User: A tryptophan stands out in the mostly helical site on this bacterial DUF6922 domain-containing protein. I have the target and a 74-residue minibinder.

Target: MSTSDKELIHQFSDYLFWDVDRTNLDTERSKVYIIDRVLSHGMLSDWFLIKKIYGNKSIRDVALNLRYLDKYALAFCSAYFGEPIQHFRCYTHTQSNPGHWNY

Starting binder: MEESRKRIIEAYDALPGSDPDEITERLLEVKENAPKLSREDLSSLFEALAGDYGSSRSQIFLWFIEELIEAKEQ

How are mutations in the binder judged?

Advisor: Every structure and effect here comes from computation, not measurement. Each step is compared with the parent sequence, the best design up to that point.

User: Choose one label for E67K, in the binder's fourth helix: beneficial, detrimental, or neutral.

Advisor: Predicted to be detrimental. E67 hydrogen-bonds to that tryptophan, the target's W47, and forms a salt bridge with target K51. With lysine, no reliable complex emerges, plausibly because like charges now meet.

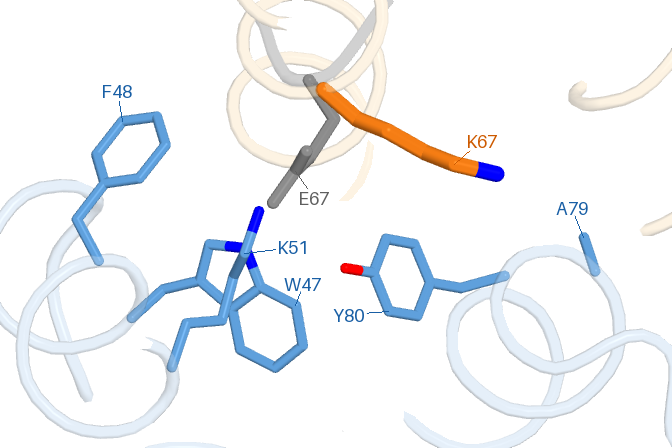
E67K near target W47, K51 and Y80, with the old side chain gray, the new one orange and target residues blue. Only one of the repeated predictions is pictured each time, with dashes for its possible hydrogen bonds; only those that persist from model to model count as bonds in the text.

User: Does D21W with T24S, in the second helix, improve binding, or is it a liability?

Advisor: It's a predicted liability. D21 hydrogen-bonds to target Y91, while T24 only grazes the target around A75. The variant's placement is uncertain, and neither mutation can be blamed alone.

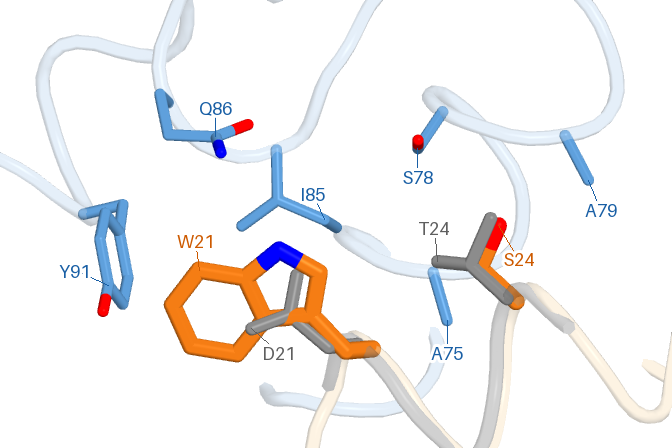
D21W and T24S beside target A75, I85 and Y91.

User: Is the effect of G51R with I69V on affinity positive, negative, or null?

Advisor: Null, as modelled, so the parent sequence stays. Neither position touches the target consistently, before or after, though binder S56 loses contact with target Y72.

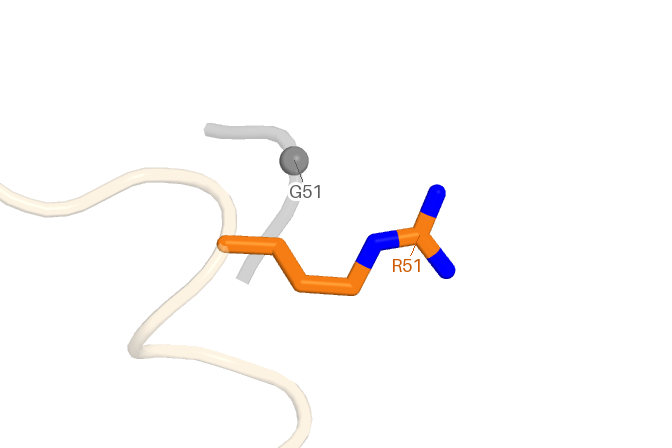
G51R, with no target residue near enough to draw.

User: Will the target be bound less tightly after S56H and E70Q?

Advisor: No, more tightly, by prediction, and both carry forward. Serine rests against target Y72, whereas the longer histidine hydrogen-bonds to target D70 and the backbone of L39 and S40. Binder position 70 touches target F48 either way. The new bonds are the likely explanation, though histidine isn't tested alone.

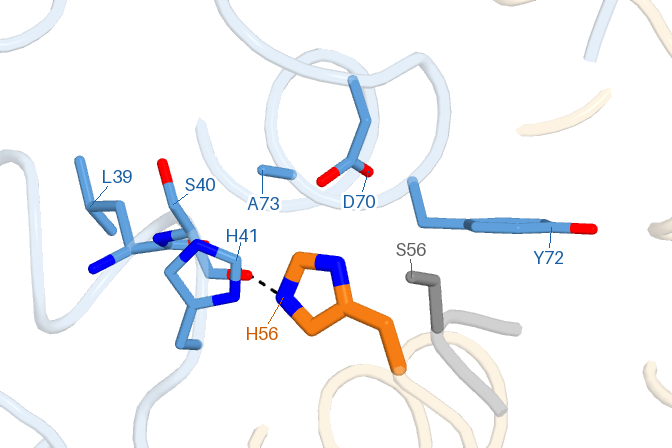
S56H among target L39, S40, D70 and Y72.

User: Is binding preserved in the variant with F64M and E67Y?

Advisor: No, predicted binding falls sharply, with no dependable arrangement of the chains. F64 lies against target F76, A79 and Y80, and E67 pairs with target K51. An aromatic ring and a charge go together, so their costs can't be separated.

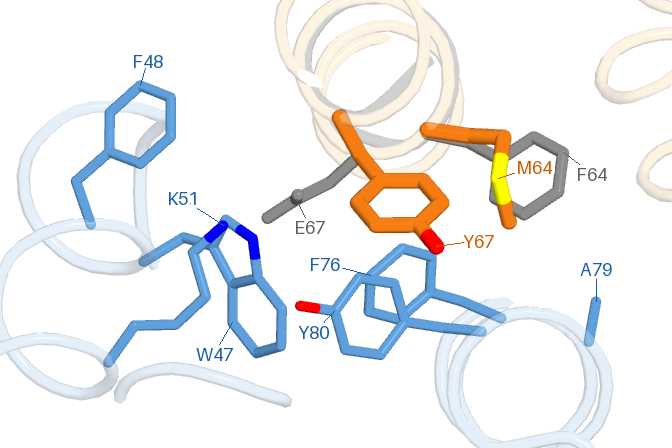
F64M and E67Y facing target W47, K51, F76 and Y80.

User: Do L27S and H56R sacrifice binding strength?

Advisor: Yes, computed strength drops, and the model can't place the binder with confidence. Serine may be too small and polar to replace leucine against target A75, F76 and A79, or arginine may not reproduce histidine's hydrogen bonds.

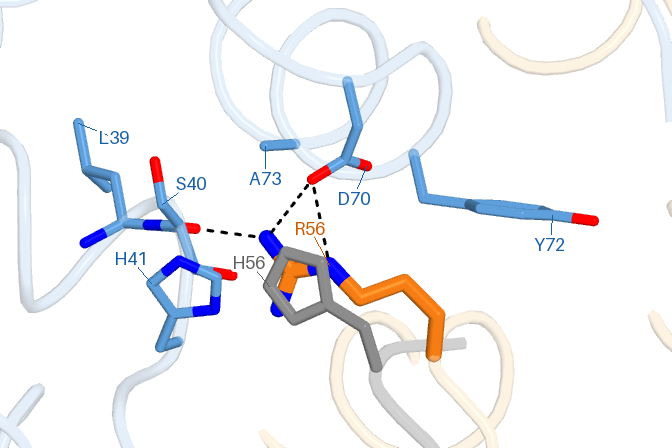
H56R near target L39, S40 and D70.

User: Which label fits H56F with W63I?

Advisor: Detrimental, in the prediction. Phenylalanine gives up histidine's hydrogen bonds and just leans on target Y72. Isoleucine keeps target L44, W47 and F76 but loses tryptophan's reach to V38, L39, G42 and M43. Either loss could matter.

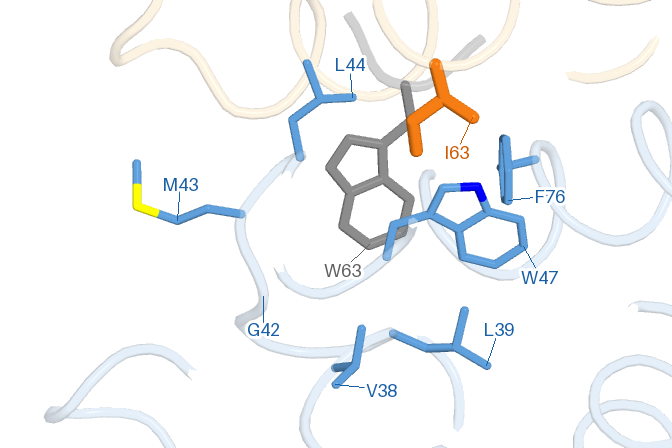
W63I amid target V38, L39, L44, W47 and F76.

User: Does L27V help binding, or is it a liability?

Advisor: The model makes it a liability. Leucine spans target A75, F76 and A79, while valine reaches only A79. Binder L28 and K31 gain contact with A79, but other contacts slip. Valine is probably too short for this hydrophobic patch.

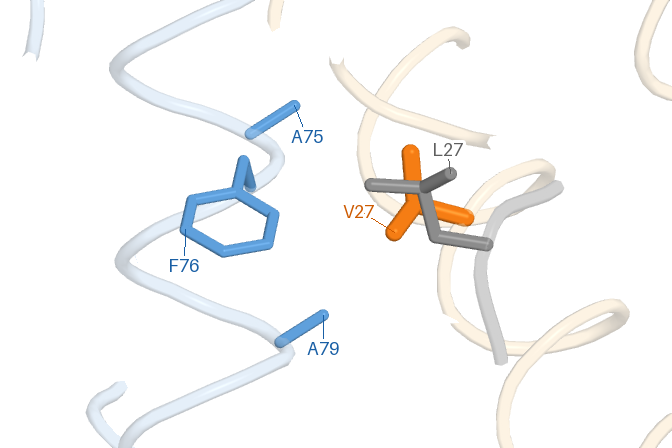
L27V opposite target A75, F76 and A79.

User: Is the effect of I23W positive, negative, or null?

Advisor: Strongly negative for predicted affinity. Isoleucine nestles against target K71, Y72 and A75. Tryptophan yields no trustworthy pose, which suggests too little room for its rings.

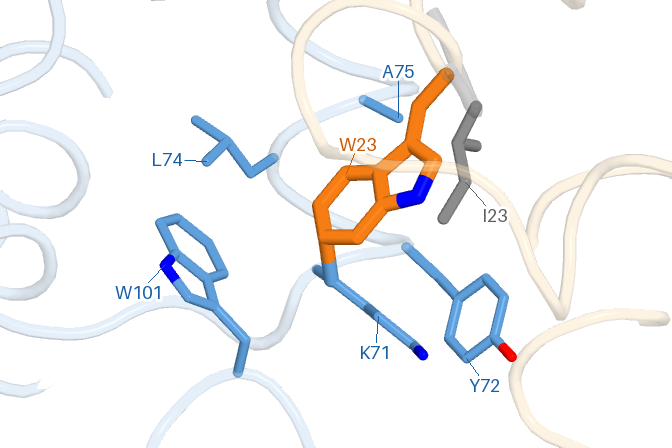
I23W beside target K71, Y72 and A75.

User: Will the target be held less tightly after P20A?

Advisor: No, the prediction is tighter, and A20 joins the parent sequence. Alanine keeps proline's contacts with target K71 and L74 but drops W101, while binder L28 gains target A79. A small, less constrained residue may let the second helix settle better, though the contacts alone don't establish that.

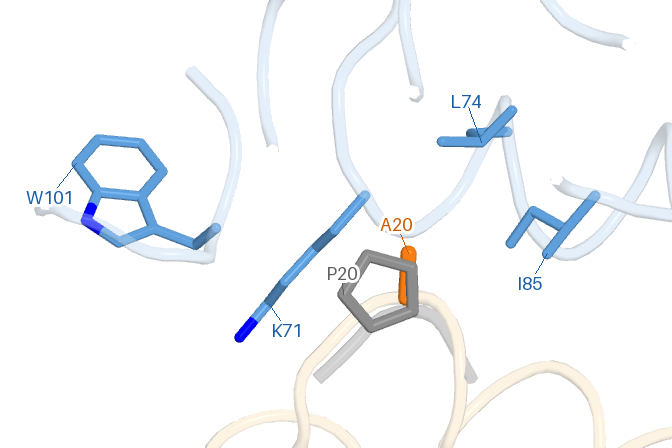
P20A near target K71, L74 and W101.

User: Is binding preserved with L27Y and W63F?

Advisor: No, it's expected to weaken. Tyrosine touches the same target residues as leucine, while phenylalanine loses target V38 and L39 but keeps the rest of tryptophan's pocket. Binder A20 also leaves target L74. The contacts don't show which mutation is responsible.

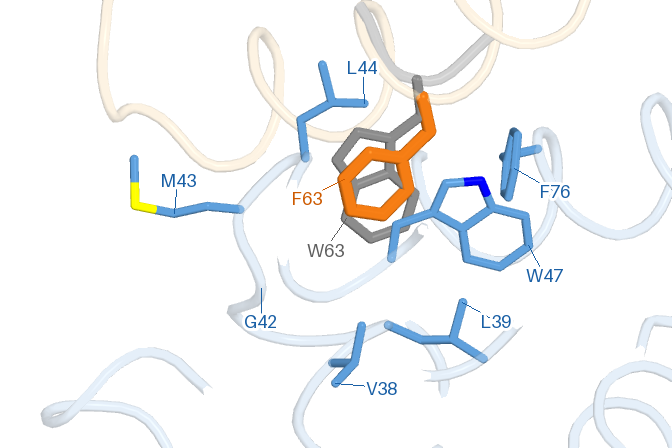
W63F among target V38, L39, L44, W47 and F76.

User: Do H56Q, I60L, L62E and W63M together sacrifice strength?

Advisor: Yes, modelled strength is sacrificed. Glutamine still bonds to target S40 and D70 but not L39, leucine loses target A73, and methionine retains only target L44, W47 and F76. Position 62 stays peripheral. Thinner packing overall may be the cause.

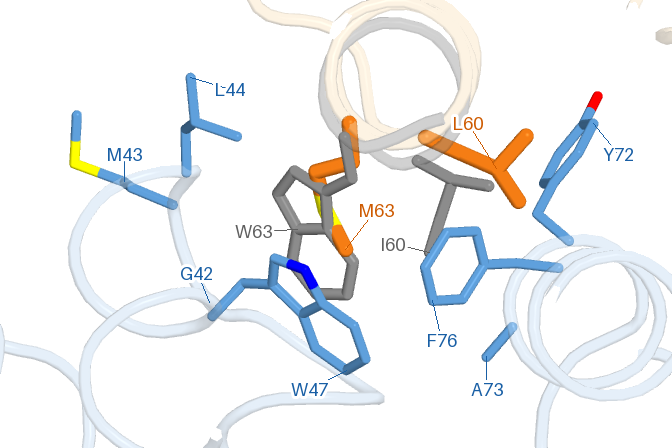
W63M and I60L facing target W47, Y72, A73 and F76.

User: What label goes to S18L, L62Q, W63F and E66M together?

Advisor: Beneficial, as predicted, and all four are kept. Loop residue 18 retains its backbone bond to target K71, residue 62 still only brushes target L44, and F63 again gives up target V38 and L39. Methionine at 66 meets target L44 and F48, as glutamate does, and may suit those oily side chains better, but no mutation is isolated.

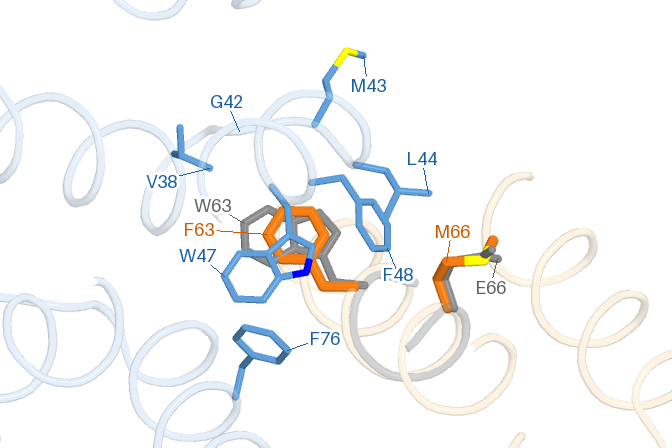
W63F and E66M against target L44, W47, F48 and F76.

User: Is R57A with F63W an improvement or a liability?

Advisor: Neither; it's computed to be neutral, and the parent sequence stands. Alanine still touches target Y72, and tryptophan regains target V38 and L39. Unless the effects cancel, either ring serves at 63 and arginine's charge matters little.

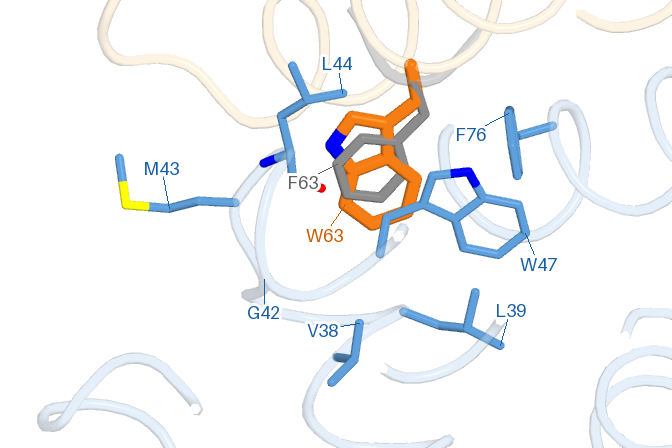
F63W near target V38, L39, W47 and F76.

User: Is the effect of L18M with E67Y positive, negative, or null?

Advisor: Null for predicted affinity, so neither is adopted. Residue 18 keeps its backbone bond to target K71. Tyrosine rests on target Y80, losing glutamate's links to W47 and K51. The salt bridge thus seems dispensable here, which casts suspicion on F64M in the earlier pairing, although the parent sequence has since changed.

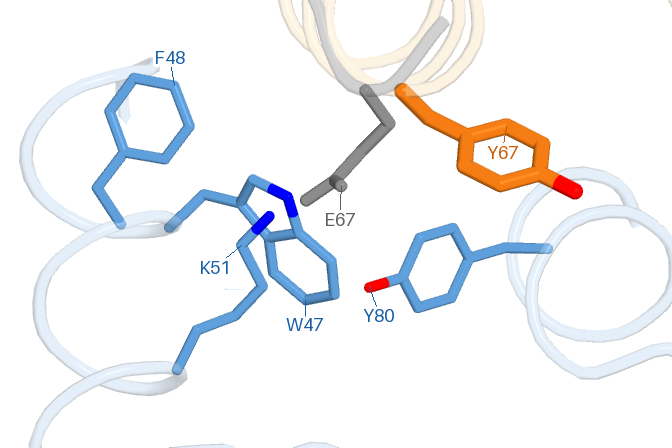
E67Y beside target W47, K51 and Y80.

User: Will the target be bound less tightly after A11I and Q59N?

Advisor: No, tighter binding is expected, and both enter the parent sequence. Position 11, in the first helix, has no stable target contact either way. Q59 skims the target, whereas the shorter asparagine hydrogen-bonds to the backbone of target G42. Binder E67 also gains a bond to target Y80. These bonds may explain the gain, though A11I could act indirectly.

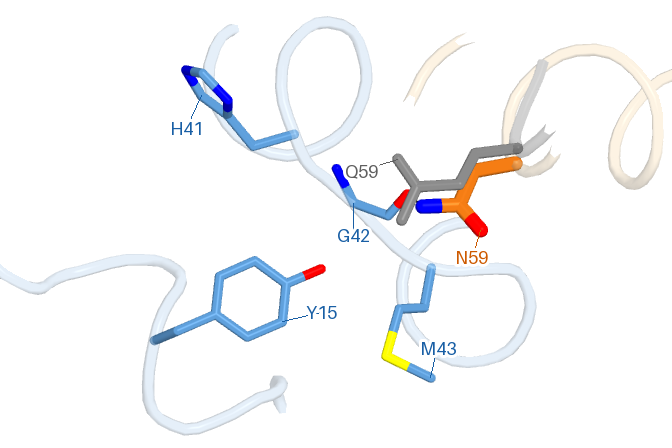
Q59N near target H41, G42 and M43.

User: Is binding preserved with A20V, D21M, H56Y and I60W?

Advisor: No, it's reduced in the prediction. Valine touches more of the target, tryptophan adds target L39 and W47, and tyrosine retains bonds to target S40 and D70. But methionine loses the bond to target Y91, and binder N59 loses its bond to G42. The extra bulk may be displacing useful polar contacts.

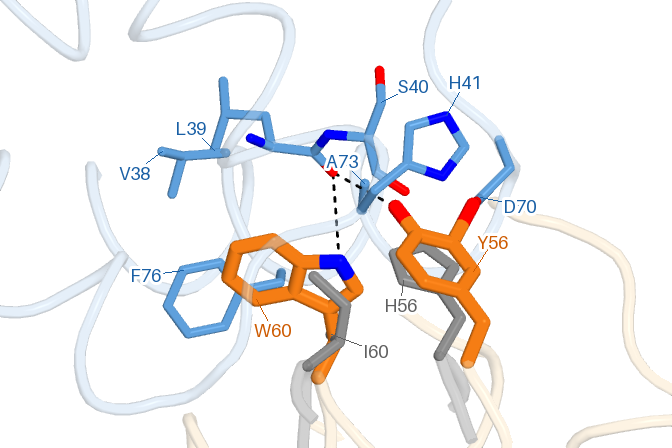
H56Y and I60W among target L39, S40, D70 and F76.

User: Which design comes out best?

Advisor: The one carrying A11I, S18L, P20A, S56H, Q59N, L62Q, W63F, E66M and E70Q. It has a confidently modelled interface and is predicted to bind far better than the start.

Final binder: MEESRKRIIEIYDALPGLDADEITERLLEVKENAPKLSREDLSSLFEALAGDYGSHRSNIFQFFIMELIQAKEQ

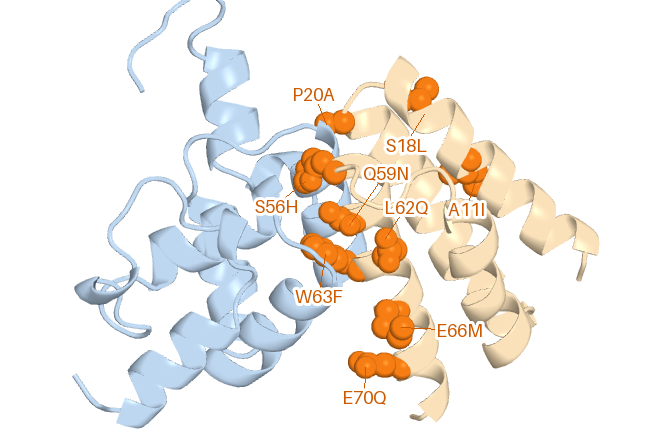
The final complex, with the target pale blue, the binder pale orange and side chains that differ from the start as orange spheres.

User: What does this target want from a binder?

Advisor: The predictions favor closely fitted hydrophobic side chains on the second and fourth helices. On the second, that means a small alanine at 20, isoleucine at 23 and leucine at 27, along the target's stretch from K71 to A79. On the fourth, it means I60, F64 and an aromatic ring at 63 around target F76, with M66 beside target L44 and F48.

Around that core, they favor hydrogen-bonding side chains: binder H56 to target S40 and D70, N59 to target G42, and D21 to target Y91. At 67, glutamate complements target K51, though tyrosine can be tolerated.

The clearest things to avoid, each tested alone, are lysine at 67, tryptophan at 23 and the shorter valine at 27. Variants without a ring at 63 or 64 also fare worse in the predictions, but always alongside other mutations.